# Reading a Nanobody Interface on RNase H, One Substitution at a Time

The target is an RNase H from an unclassified *Butyrivibrio*, a member of the enzyme family that cuts the RNA strand of RNA–DNA hybrids. The sequence may be one domain of a longer protein.

Target sequence: MDNIDLYIHTSIKGVNPTTGKHIYVLEFKSDKGPVTLTGGPKDIEEATSYLAELRAINEALGRLKKTCSINIHIQNRILASALQNKWFAAWKSSGYKNSKGEDVAHKEEWETFNELLKDNTIKTVVCDRHSYSSWMENECGA

The binder is a nanobody, a single antibody domain that reaches its target mainly through three loops, CDR1, CDR2 and CDR3. Residues are numbered sequentially along each chain.

Starting binder sequence: QVQLQESGGGLVQPGGSLRLSCAASGTIDNIRLLGWYRQAPGKERELVASILNGGTARYAESVEGRFTISRDNVKNTLYLQMNSLKPEDTAMYYCRDLVGGSWGQGTQVTVSS

Modelled complex:
Amino acid sequence: MDNIDLYIHTSIKGVNPTTGKHIYVLEFKSDKGPVTLTGGPKDIEEATSYLAELRAINEALGRLKKTCSINIHIQNRILASALQNKWFAAWKSSGYKNSKGEDVAHKEEWETFNELLKDNTIKTVVCDRHSYSSWMENECGA
Amino acid sequence: QVQLQESGGGLVQPGGSLRLSCAASGTIDNIRLLGWYRQAPGKERELVASILNGGTARYAESVEGRFTISRDNVKNTLYLQMNSLKPEDTAMYYCRDLVGGSWGQGTQVTVSS
Repeated sequence: MDNIDLYIHTSIKGVNPTTGKHIYVLEFKSDKGPVTLTGGPKDIEEATSYLAELRAINEALGRLKKTCSINIHIQNRILASALQNKWFAAWKSSGYKNSKGEDVAHKEEWETFNELLKDNTIKTVVCDRHSYSSWMENECGA
Repeated sequence: QVQLQESGGGLVQPGGSLRLSCAASGTIDNIRLLGWYRQAPGKERELVASILNGGTARYAESVEGRFTISRDNVKNTLYLQMNSLKPEDTAMYYCRDLVGGSWGQGTQVTVSS
């Protein structure tokens, strides 16, 4: 199973919905050095950083053709908690309902995530900066 | 955005079959994950089946073994073959591009004696 790194960035900061961009890099290790696939910058409206990062993850997962072990590098700590604690699996089992019987936030994006994940494994890395941060900020304009 | 349009719904007796189609306005070869949803009266919309571009399919437990999802990238069409239909399969059926977020307008399936 290939071990890959997924780096996420969004120009959207904070929790208030706004317009911005998201971008990702998938990095594959090879005998000839790292190979990358990029996506974005892509416009997104009425989004928090949580939503922007989750949608970028879904777009990146859709690029995978093989089962992989994926290290996901993101900044949003609430999203990281959902990934690290595997709340997406519990939500799938409960029909994407919270304890009040209401749809969990971003149910449709989490449903898509669960359908894309399949047999892939993930590990979440929360980081403020990584090797691609400066490039991604420049591509997104922030 | 890809536009999606469903067809093939109708009235059918229990135990019968229907084949739903979802035509896309452009090539679906680039659409990574397509799916069928349904919404029964008084119930919430649920994912019934999904299919990746490479052909791997998944099904809700309630329809596994009876429904088959498929895609034809040459015809740019998503299909749902529904066999052994039951009254509880009565719903409006929608196709969806799950990554892009686009929905069809729906086609009604009614299973009644």

Every structure and every binding outcome below is computed, not measured, so whether any of these designs really binds is unknown.

In the starting model, the binder sits on a helical face of the target and the loops beside it. In CDR1, Arg32 hydrogen-bonds to the backbone of the target's Gly62 but lies near the target's Arg63, a like charge, while Leu33 packs against Glu115 and Leu116. In CDR2, Ser50 hydrogen-bonds to Glu115, and Leu52, Thr56 and Arg58 all lean on Lys118. In CDR3, Arg96 pairs with Glu108, Leu98 meets Thr112, and Val99 rests on Glu59 and Leu116. The framework helps too: Tyr37 contacts Glu111, Leu47 packs on Glu111 and Glu115, and Glu44 forms a salt bridge with Lys97.

Each variant is compared with the baseline, the best design so far. Try to guess each outcome before reading on.

## Leu52→His with Arg96→Lys

The first variant carries two substitutions. Leu52, in CDR2, packs on the target's Lys118. Arg96, in CDR3, packs on Glu108 and forms a salt bridge with it.

In the event of Leu52→His plus Arg96→Lys, affinity for the target will probably increase, and by a large margin. The pair becomes the new baseline. His52 now hydrogen-bonds to the backbone of Gly62, and Lys96 keeps the salt bridge but not the packing. Arg32 gives up its own hydrogen bond to Gly62. A polar ring can plausibly use an exposed backbone better than leucine can, but the two substitutions arrive together, so neither earns the credit.

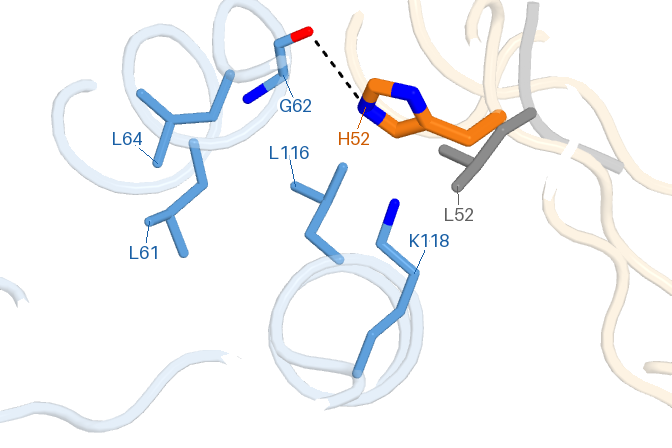
Close-up of Leu52→His, with the old side chain in gray, the new one in orange, and the target's Leu61, Gly62, Leu64, Leu116 and Lys118 in blue. In every panel, a dashed line is a polar contact in that particular model; the text follows the consensus of the predictions, so the two can differ.

## Leu98→Phe

Leu98 sits in CDR3. Its backbone hydrogen-bonds to the target's Thr112, and its side chain packs on Thr112 and Glu115.

Predicted binding verdict, Leu98→Phe in the binder: much worsened. The baseline stands. Phe98 still packs on both target residues, but the backbone hydrogen bond disappears, and so does the one from His52 to Gly62. The likely reason is size: a bulky aromatic ring may not fit where leucine did.

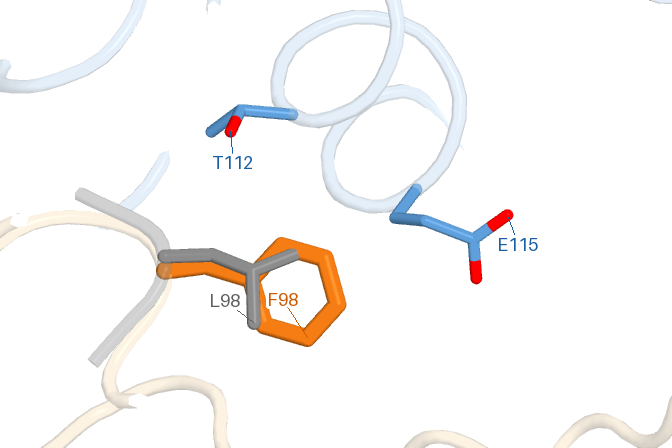
Close-up of Leu98→Phe beside the target's Thr112 and Glu115.

## Asn53→Ala with Val99→Thr

Asn53, in CDR2, has only a glancing contact with the target's Lys65. Val99, in CDR3, packs on Glu59 and Leu116.

The way I see it, Asn53→Ala plus Val99→Thr is a large predicted loss for binding, and the baseline is kept. The model places neither new residue with confidence. Threonine is close to valine in size but more polar, which may suit Leu116 less well. That remains a guess, since the alanine changed at the same time.

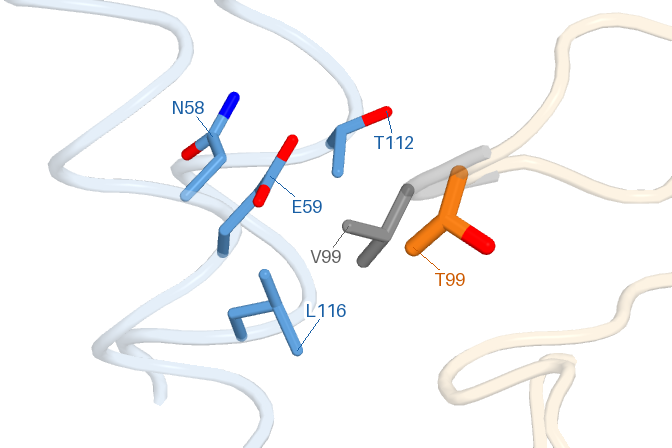
Close-up of Val99→Thr near the target's Asn58, Glu59, Thr112 and Leu116.

## Leu98→Val

Back to Leu98, with its backbone hydrogen bond to Thr112 and its packing on Thr112 and Glu115. Valine is also greasy, but shorter.

In the event of Leu98→Val, affinity for the target will probably decrease, and steeply. The baseline does not move. Val98 has no reliable position in the model, so there are no new contacts to interpret. The smaller side chain probably fills the site less well.

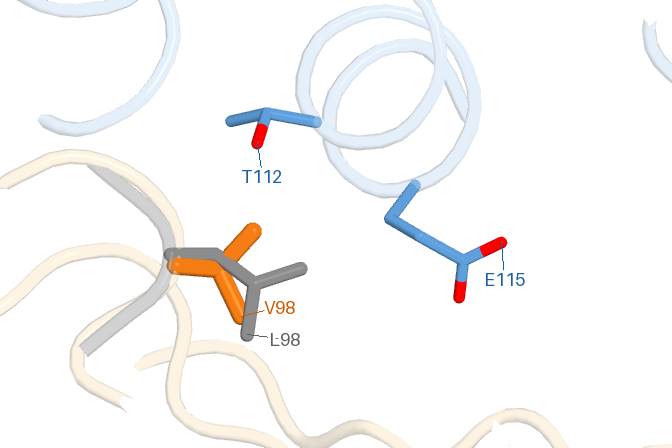
Close-up of Leu98→Val, with the variant laid onto the earlier design's pose, near the target's Thr112 and Glu115.

## Arg32→Tyr

Arg32, in CDR1, packs on the target's Gly62 while its positive charge sits close to that of Arg63.

Predicted binding verdict, Arg32→Tyr in the binder: improved. This variant is the new baseline. Tyr32 packs on both Gly62 and Arg63, although Val99 loses its packing on Leu116. The substitution removes a like-charge clash and supplies an aromatic ring that can lie against arginine, and both probably help.

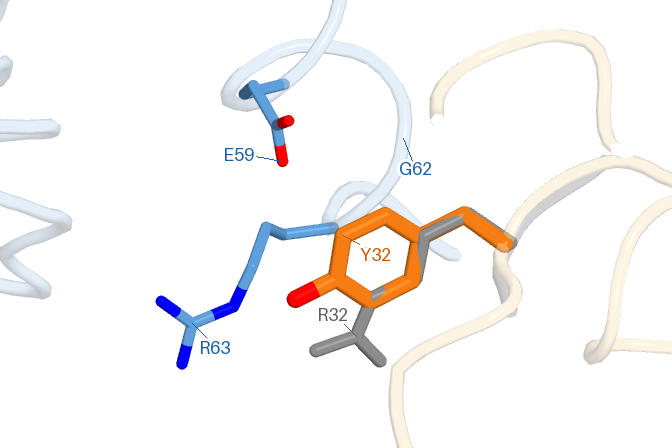
Close-up of Arg32→Tyr near the target's Glu59, Gly62 and Arg63.

## Asn53→Tyr

In the current baseline, Asn53 has no lasting contact with the target.

The way I see it, Asn53→Tyr is a predicted gain for binding, and it is carried forward. Tyr53 packs on the target's Lys65, and neighboring His52 now does the same. Leu98 loses its packing on Glu115. The likely benefit is reach: a large aromatic side chain covers a lysine that asparagine left alone.

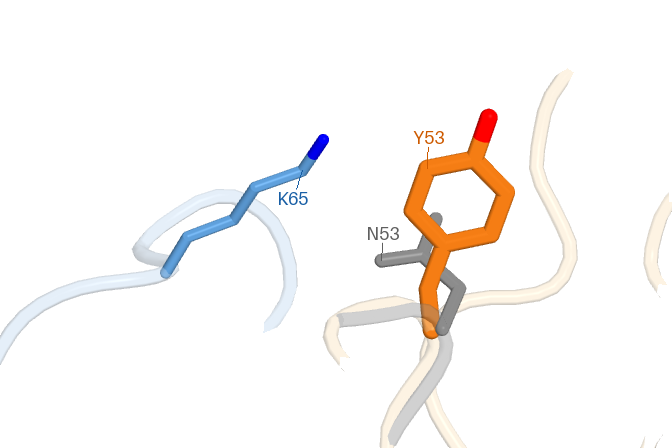
Close-up of Asn53→Tyr beside the target's Lys65.

## Leu98→Ile

Leu98 now has its backbone hydrogen bond to Thr112 and its packing on that same residue. Isoleucine has the same number of atoms and is just as greasy.

In the event of Leu98→Ile, affinity for the target will probably decrease by a wide margin, so the baseline stays. Ile98 keeps both contacts with Thr112. The losses lie elsewhere: Tyr37 lets go of Glu111 entirely, and Leu47 no longer packs on it. With size and greasiness matched, the difference in branching is the likeliest cause.

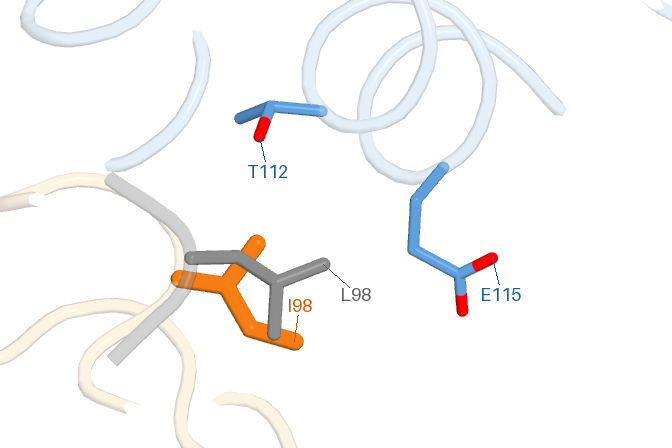
Close-up of Leu98→Ile near the target's Thr112 and Glu115.

## Tyr53→Leu with Leu98→Trp

Tyr53 packs on the target's Lys65, and Leu98 holds Thr112 through its backbone and side chain.

Predicted binding verdict, Tyr53→Leu plus Leu98→Trp in the binder: much worsened. The baseline is unchanged. Neither new residue settles into a trustworthy position. Tryptophan is far larger than leucine and may be too big for the site, but this pair cannot show how much each substitution costs.

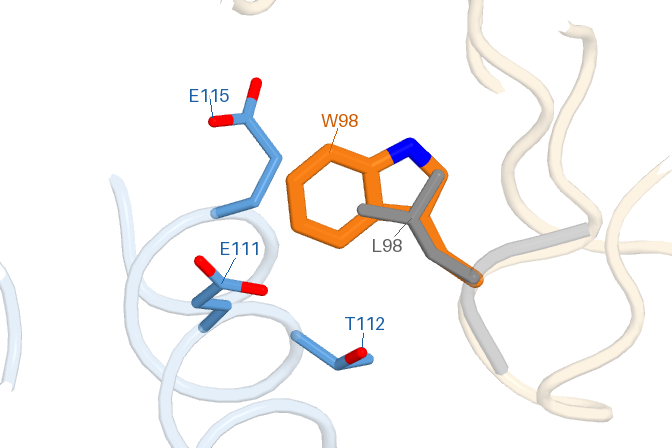
Close-up of Leu98→Trp near the target's Glu111, Thr112 and Glu115.

## Tyr32→Arg with Val99→Pro

Tyr32 packs on the target's Gly62 and Arg63, and Val99 packs on Glu59. The first substitution restores the starting residue at position 32.

The way I see it, Tyr32→Arg plus Val99→Pro is a large predicted loss for binding, and the baseline holds. Neither residue is modelled with confidence. Arginine brings back a positive charge near Arg63, and proline stiffens the loop; either could hurt, and the pair does not separate them.

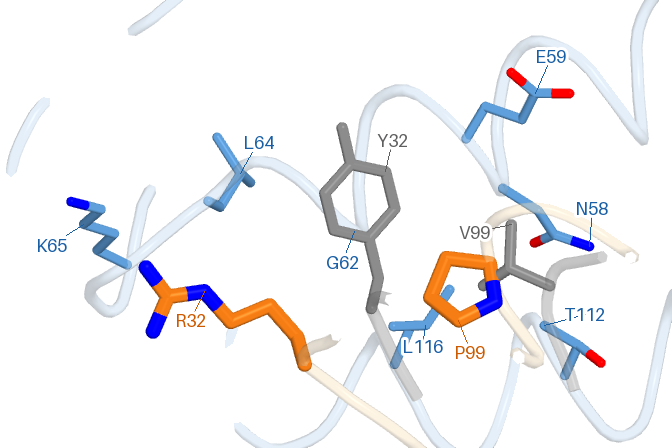
Close-up of Tyr32→Arg and Val99→Pro near the target's Asn58, Glu59, Gly62, Leu64, Lys65, Thr112 and Leu116.

## Thr56→Val

Thr56, in CDR2, packs on the target's Lys118.

In the event of Thr56→Val, affinity for the target will probably stay put. The baseline is retained. Val56 makes no lasting contact, and Arg58 loses its salt bridge with Glu115. The contacts alone would suggest a cost, and they do not explain why none is predicted.

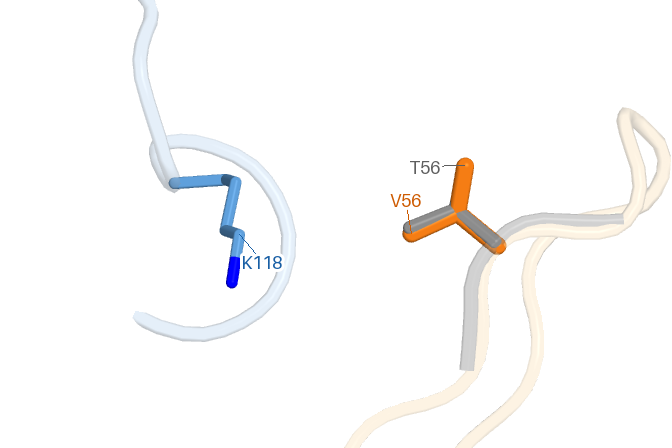
Close-up of Thr56→Val beside the target's Lys118.

## Leu98→Asn

Leu98 again, with the same two contacts to Thr112. Asparagine is similar in size but polar.

Predicted binding verdict, Leu98→Asn in the binder: much worsened. The baseline remains. Asn98 keeps the backbone hydrogen bond but loses the packing on Thr112. Tyr37 also loses Glu111, and Glu44 loses its salt bridge with Lys107, while Leu33 gains packing on Glu115. A polar side chain is probably a poor substitute for a greasy one here.

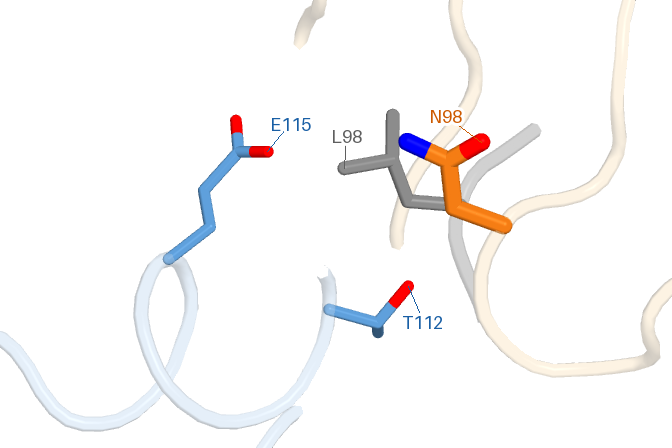
Close-up of Leu98→Asn near the target's Thr112 and Glu115.

## Leu33→His

Leu33, in CDR1, packs on the target's Leu116, one greasy side chain against another.

The way I see it, Leu33→His is a large predicted loss for binding, so the baseline stays in place. His33 has no dependable position in the model. Swapping a greasy side chain for a polar ring probably sacrifices the match with Leu116.

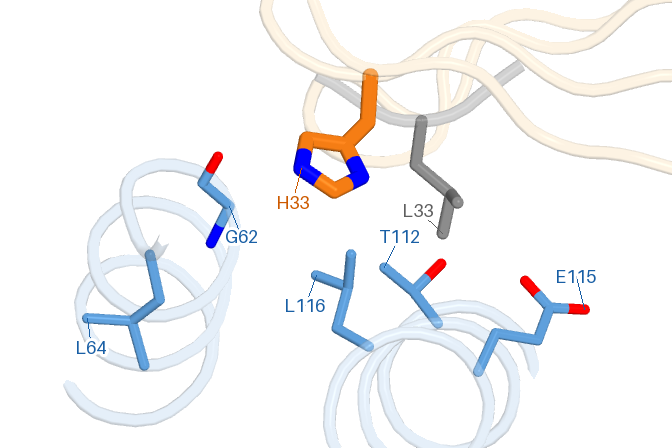
Close-up of Leu33→His near the target's Gly62, Leu64, Thr112, Glu115 and Leu116.

## Tyr32→Leu with Leu33→Ile

Both substitutions are in CDR1. Tyr32 packs on the target's Gly62 and Arg63, and Leu33 packs on Leu116.

In the event of Tyr32→Leu plus Leu33→Ile, affinity for the target will probably decrease sharply. The baseline carries on. Neither replacement is placed reliably. Leucine lacks the aromatic ring that packs on Arg63, which may matter, but the share due to Ile33 is unknown.

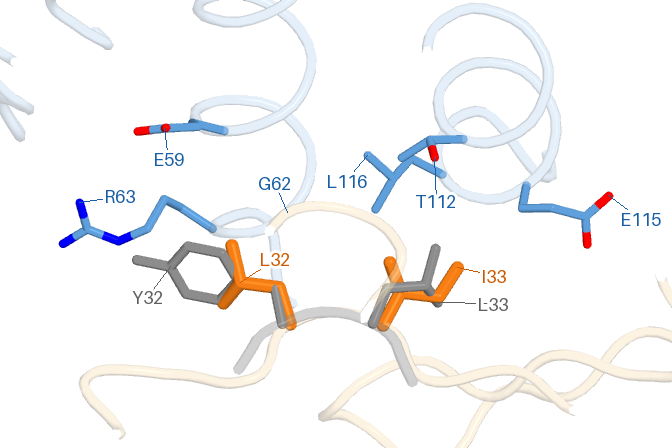
Close-up of Tyr32→Leu and Leu33→Ile near the target's Glu59, Gly62, Arg63, Thr112, Glu115 and Leu116.

## Leu98→Thr

Leu98 still pairs its backbone with Thr112 and packs on it. Threonine is smaller and more polar.

Predicted binding verdict, Leu98→Thr in the binder: much worsened. The baseline survives. Thr98 packs on Thr112, but the backbone hydrogen bond is gone. Tyr37 and Leu47 both lose Glu111. Reduced size and added polarity are the probable culprits.

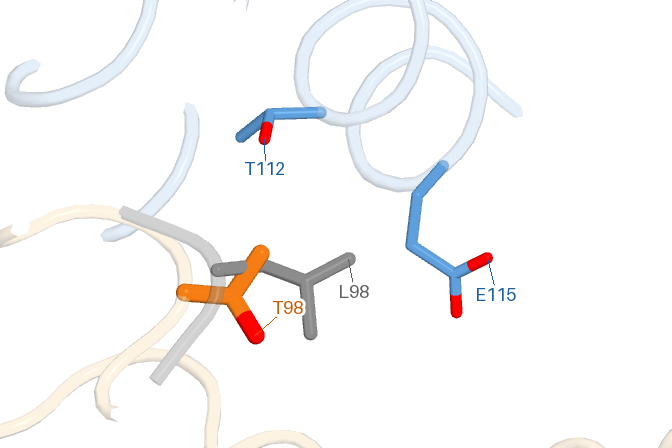
Close-up of Leu98→Thr near the target's Thr112 and Glu115.

## His52→Tyr

His52 hydrogen-bonds to the backbone of the target's Gly62 and packs on Lys65.

The way I see it, His52→Tyr is a large predicted loss for binding, and the baseline keeps its histidine. Yet Tyr52 hydrogen-bonds to the backbones of Gly62 and Leu64 and packs on Gly62 and Leu116, losing only Lys65. The contacts do not explain the result. Tyrosine's extra bulk may carry a cost that a contact list misses.

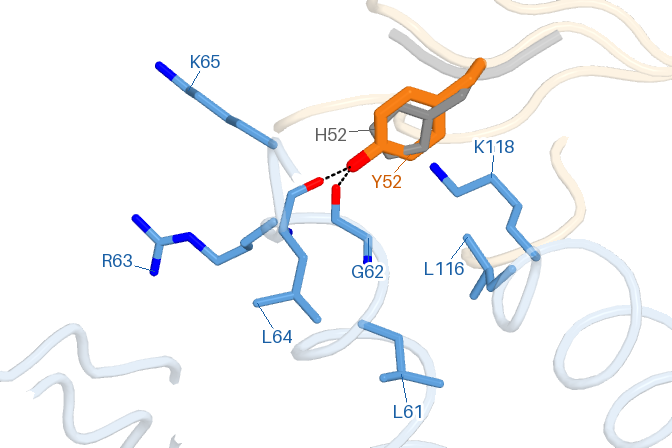
Close-up of His52→Tyr near the target's Leu61, Gly62, Arg63, Leu64, Lys65, Leu116 and Lys118.

## His52→Phe with Tyr53→Ser

His52 bonds to the Gly62 backbone, and both it and Tyr53 pack on the target's Lys65.

In the event of His52→Phe plus Tyr53→Ser, affinity for the target will probably decrease greatly. The baseline is not replaced. Phe52 packs on Leu116 and Lys118, while Ser53 finds no lasting partner. Phenylalanine's side chain cannot hydrogen-bond and serine is short, so the contacts with Gly62 and Lys65 are lost. Their separate costs stay unresolved.

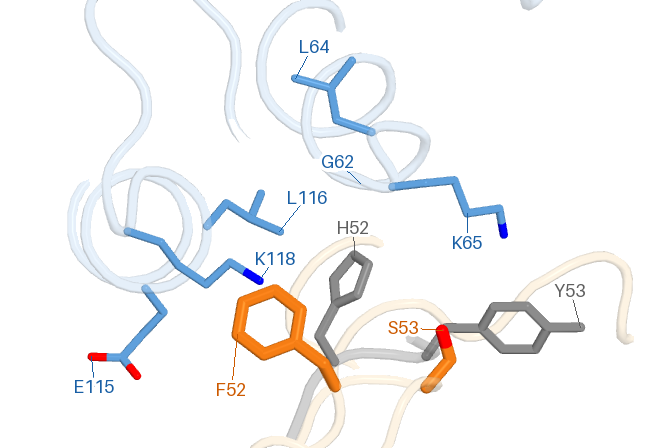
Close-up of His52→Phe and Tyr53→Ser near the target's Gly62, Leu64, Lys65, Glu115, Leu116 and Lys118.

## Tyr32→Gln

Tyr32 packs on the target's Gly62 and Arg63. Glutamine is uncharged, like tyrosine, but has no ring.

Predicted binding verdict, Tyr32→Gln in the binder: much worsened. The baseline stays. Gln32 still packs on Gly62 but loses Arg63. Since glutamine also avoids the like charge, neutrality alone is apparently not enough; the aromatic ring probably matters.

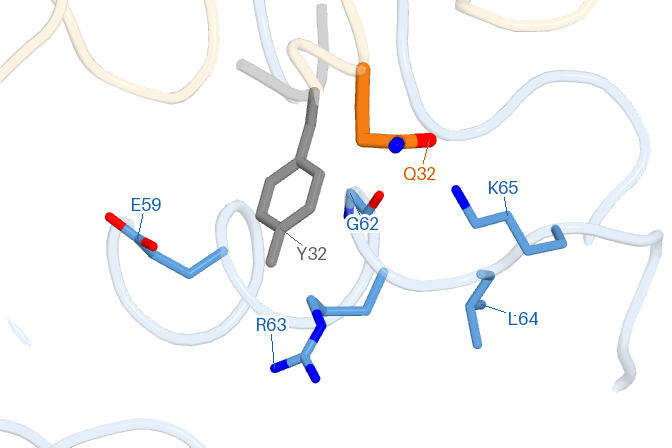
Close-up of Tyr32→Gln near the target's Glu59, Gly62, Arg63, Leu64 and Lys65.

## Ser50→Asn

Ser50, in CDR2, hydrogen-bonds to the target's Glu115.

The way I see it, Ser50→Asn is a predicted non-event for binding, and the baseline is left as it was. Asn50 keeps the hydrogen bond to Glu115, though Leu47 loses its packing on Glu111. Both side chains are polar, which probably explains the tolerance.

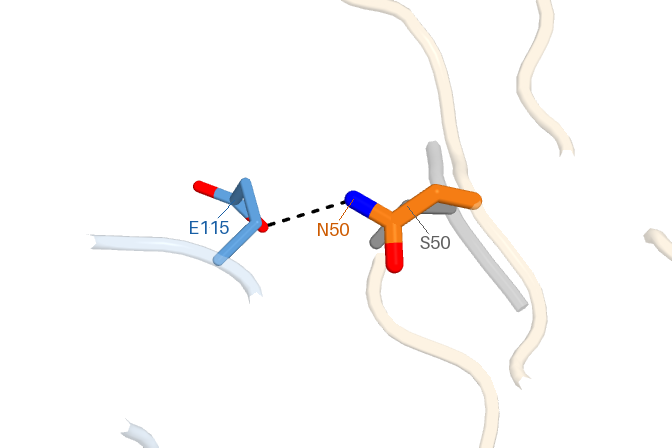
Close-up of Ser50→Asn beside the target's Glu115.

## The best design

The overall best is the baseline set by Asn53→Tyr. It differs from the start by Arg32→Tyr, Leu52→His, Asn53→Tyr and Arg96→Lys, and is predicted to bind far better.

Final binder sequence: QVQLQESGGGLVQPGGSLRLSCAASGTIDNIYLLGWYRQAPGKERELVASIHYGGTARYAESVEGRFTISRDNVKNTLYLQMNSLKPEDTAMYYCKDLVGGSWGQGTQVTVSS

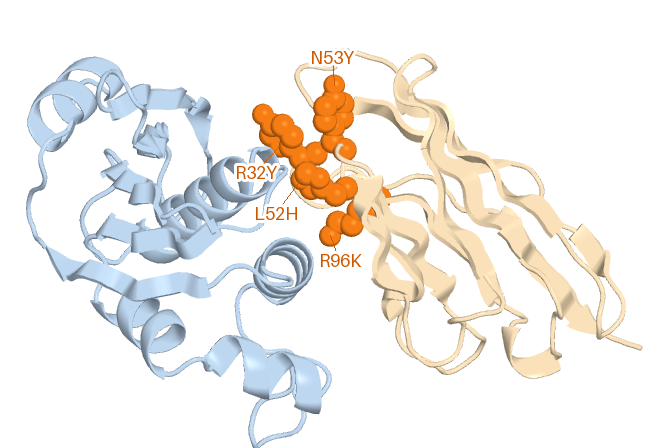
The whole final complex, with the target in pale blue, the binder in pale orange, and the side chains that differ from the start as orange spheres.

## What this target wants from a binder

The predictions favor leucine at position 98, facing Thr112, above all. Phenylalanine, valine, isoleucine, asparagine and threonine each cost a great deal there on their own, even when some contacts with Thr112 survive. Tryptophan also fared badly, though in a pair. Avoid changing size, shape or polarity at this site.

Near Gly62 and Arg63, position 32 favors an aromatic, uncharged side chain. Tyrosine beats arginine, and glutamine falls well short. At position 33, a greasy leucine suits Leu116, and histidine does not; isoleucine was tried only alongside another substitution.

In CDR2, histidine at 52 is favored over tyrosine, and its hydrogen bond to the Gly62 backbone is a plausible asset, although it arrived together with Lys96. Tyrosine at 53 covers Lys65 better than asparagine. Positions 50 and 56 look more forgiving, at least for the single substitution tried at each.

In CDR3, a positive charge at 96 can pair with Glu108, though lysine was never compared with arginine on its own. Valine at 99 appears worth keeping beside Glu59, but threonine and proline were tested only in pairs. From the framework, Tyr37 and Leu47 reach Glu111, while Glu44 pairs with Lys97 and Lys107; these were never substituted, so their importance is inferred from contacts alone.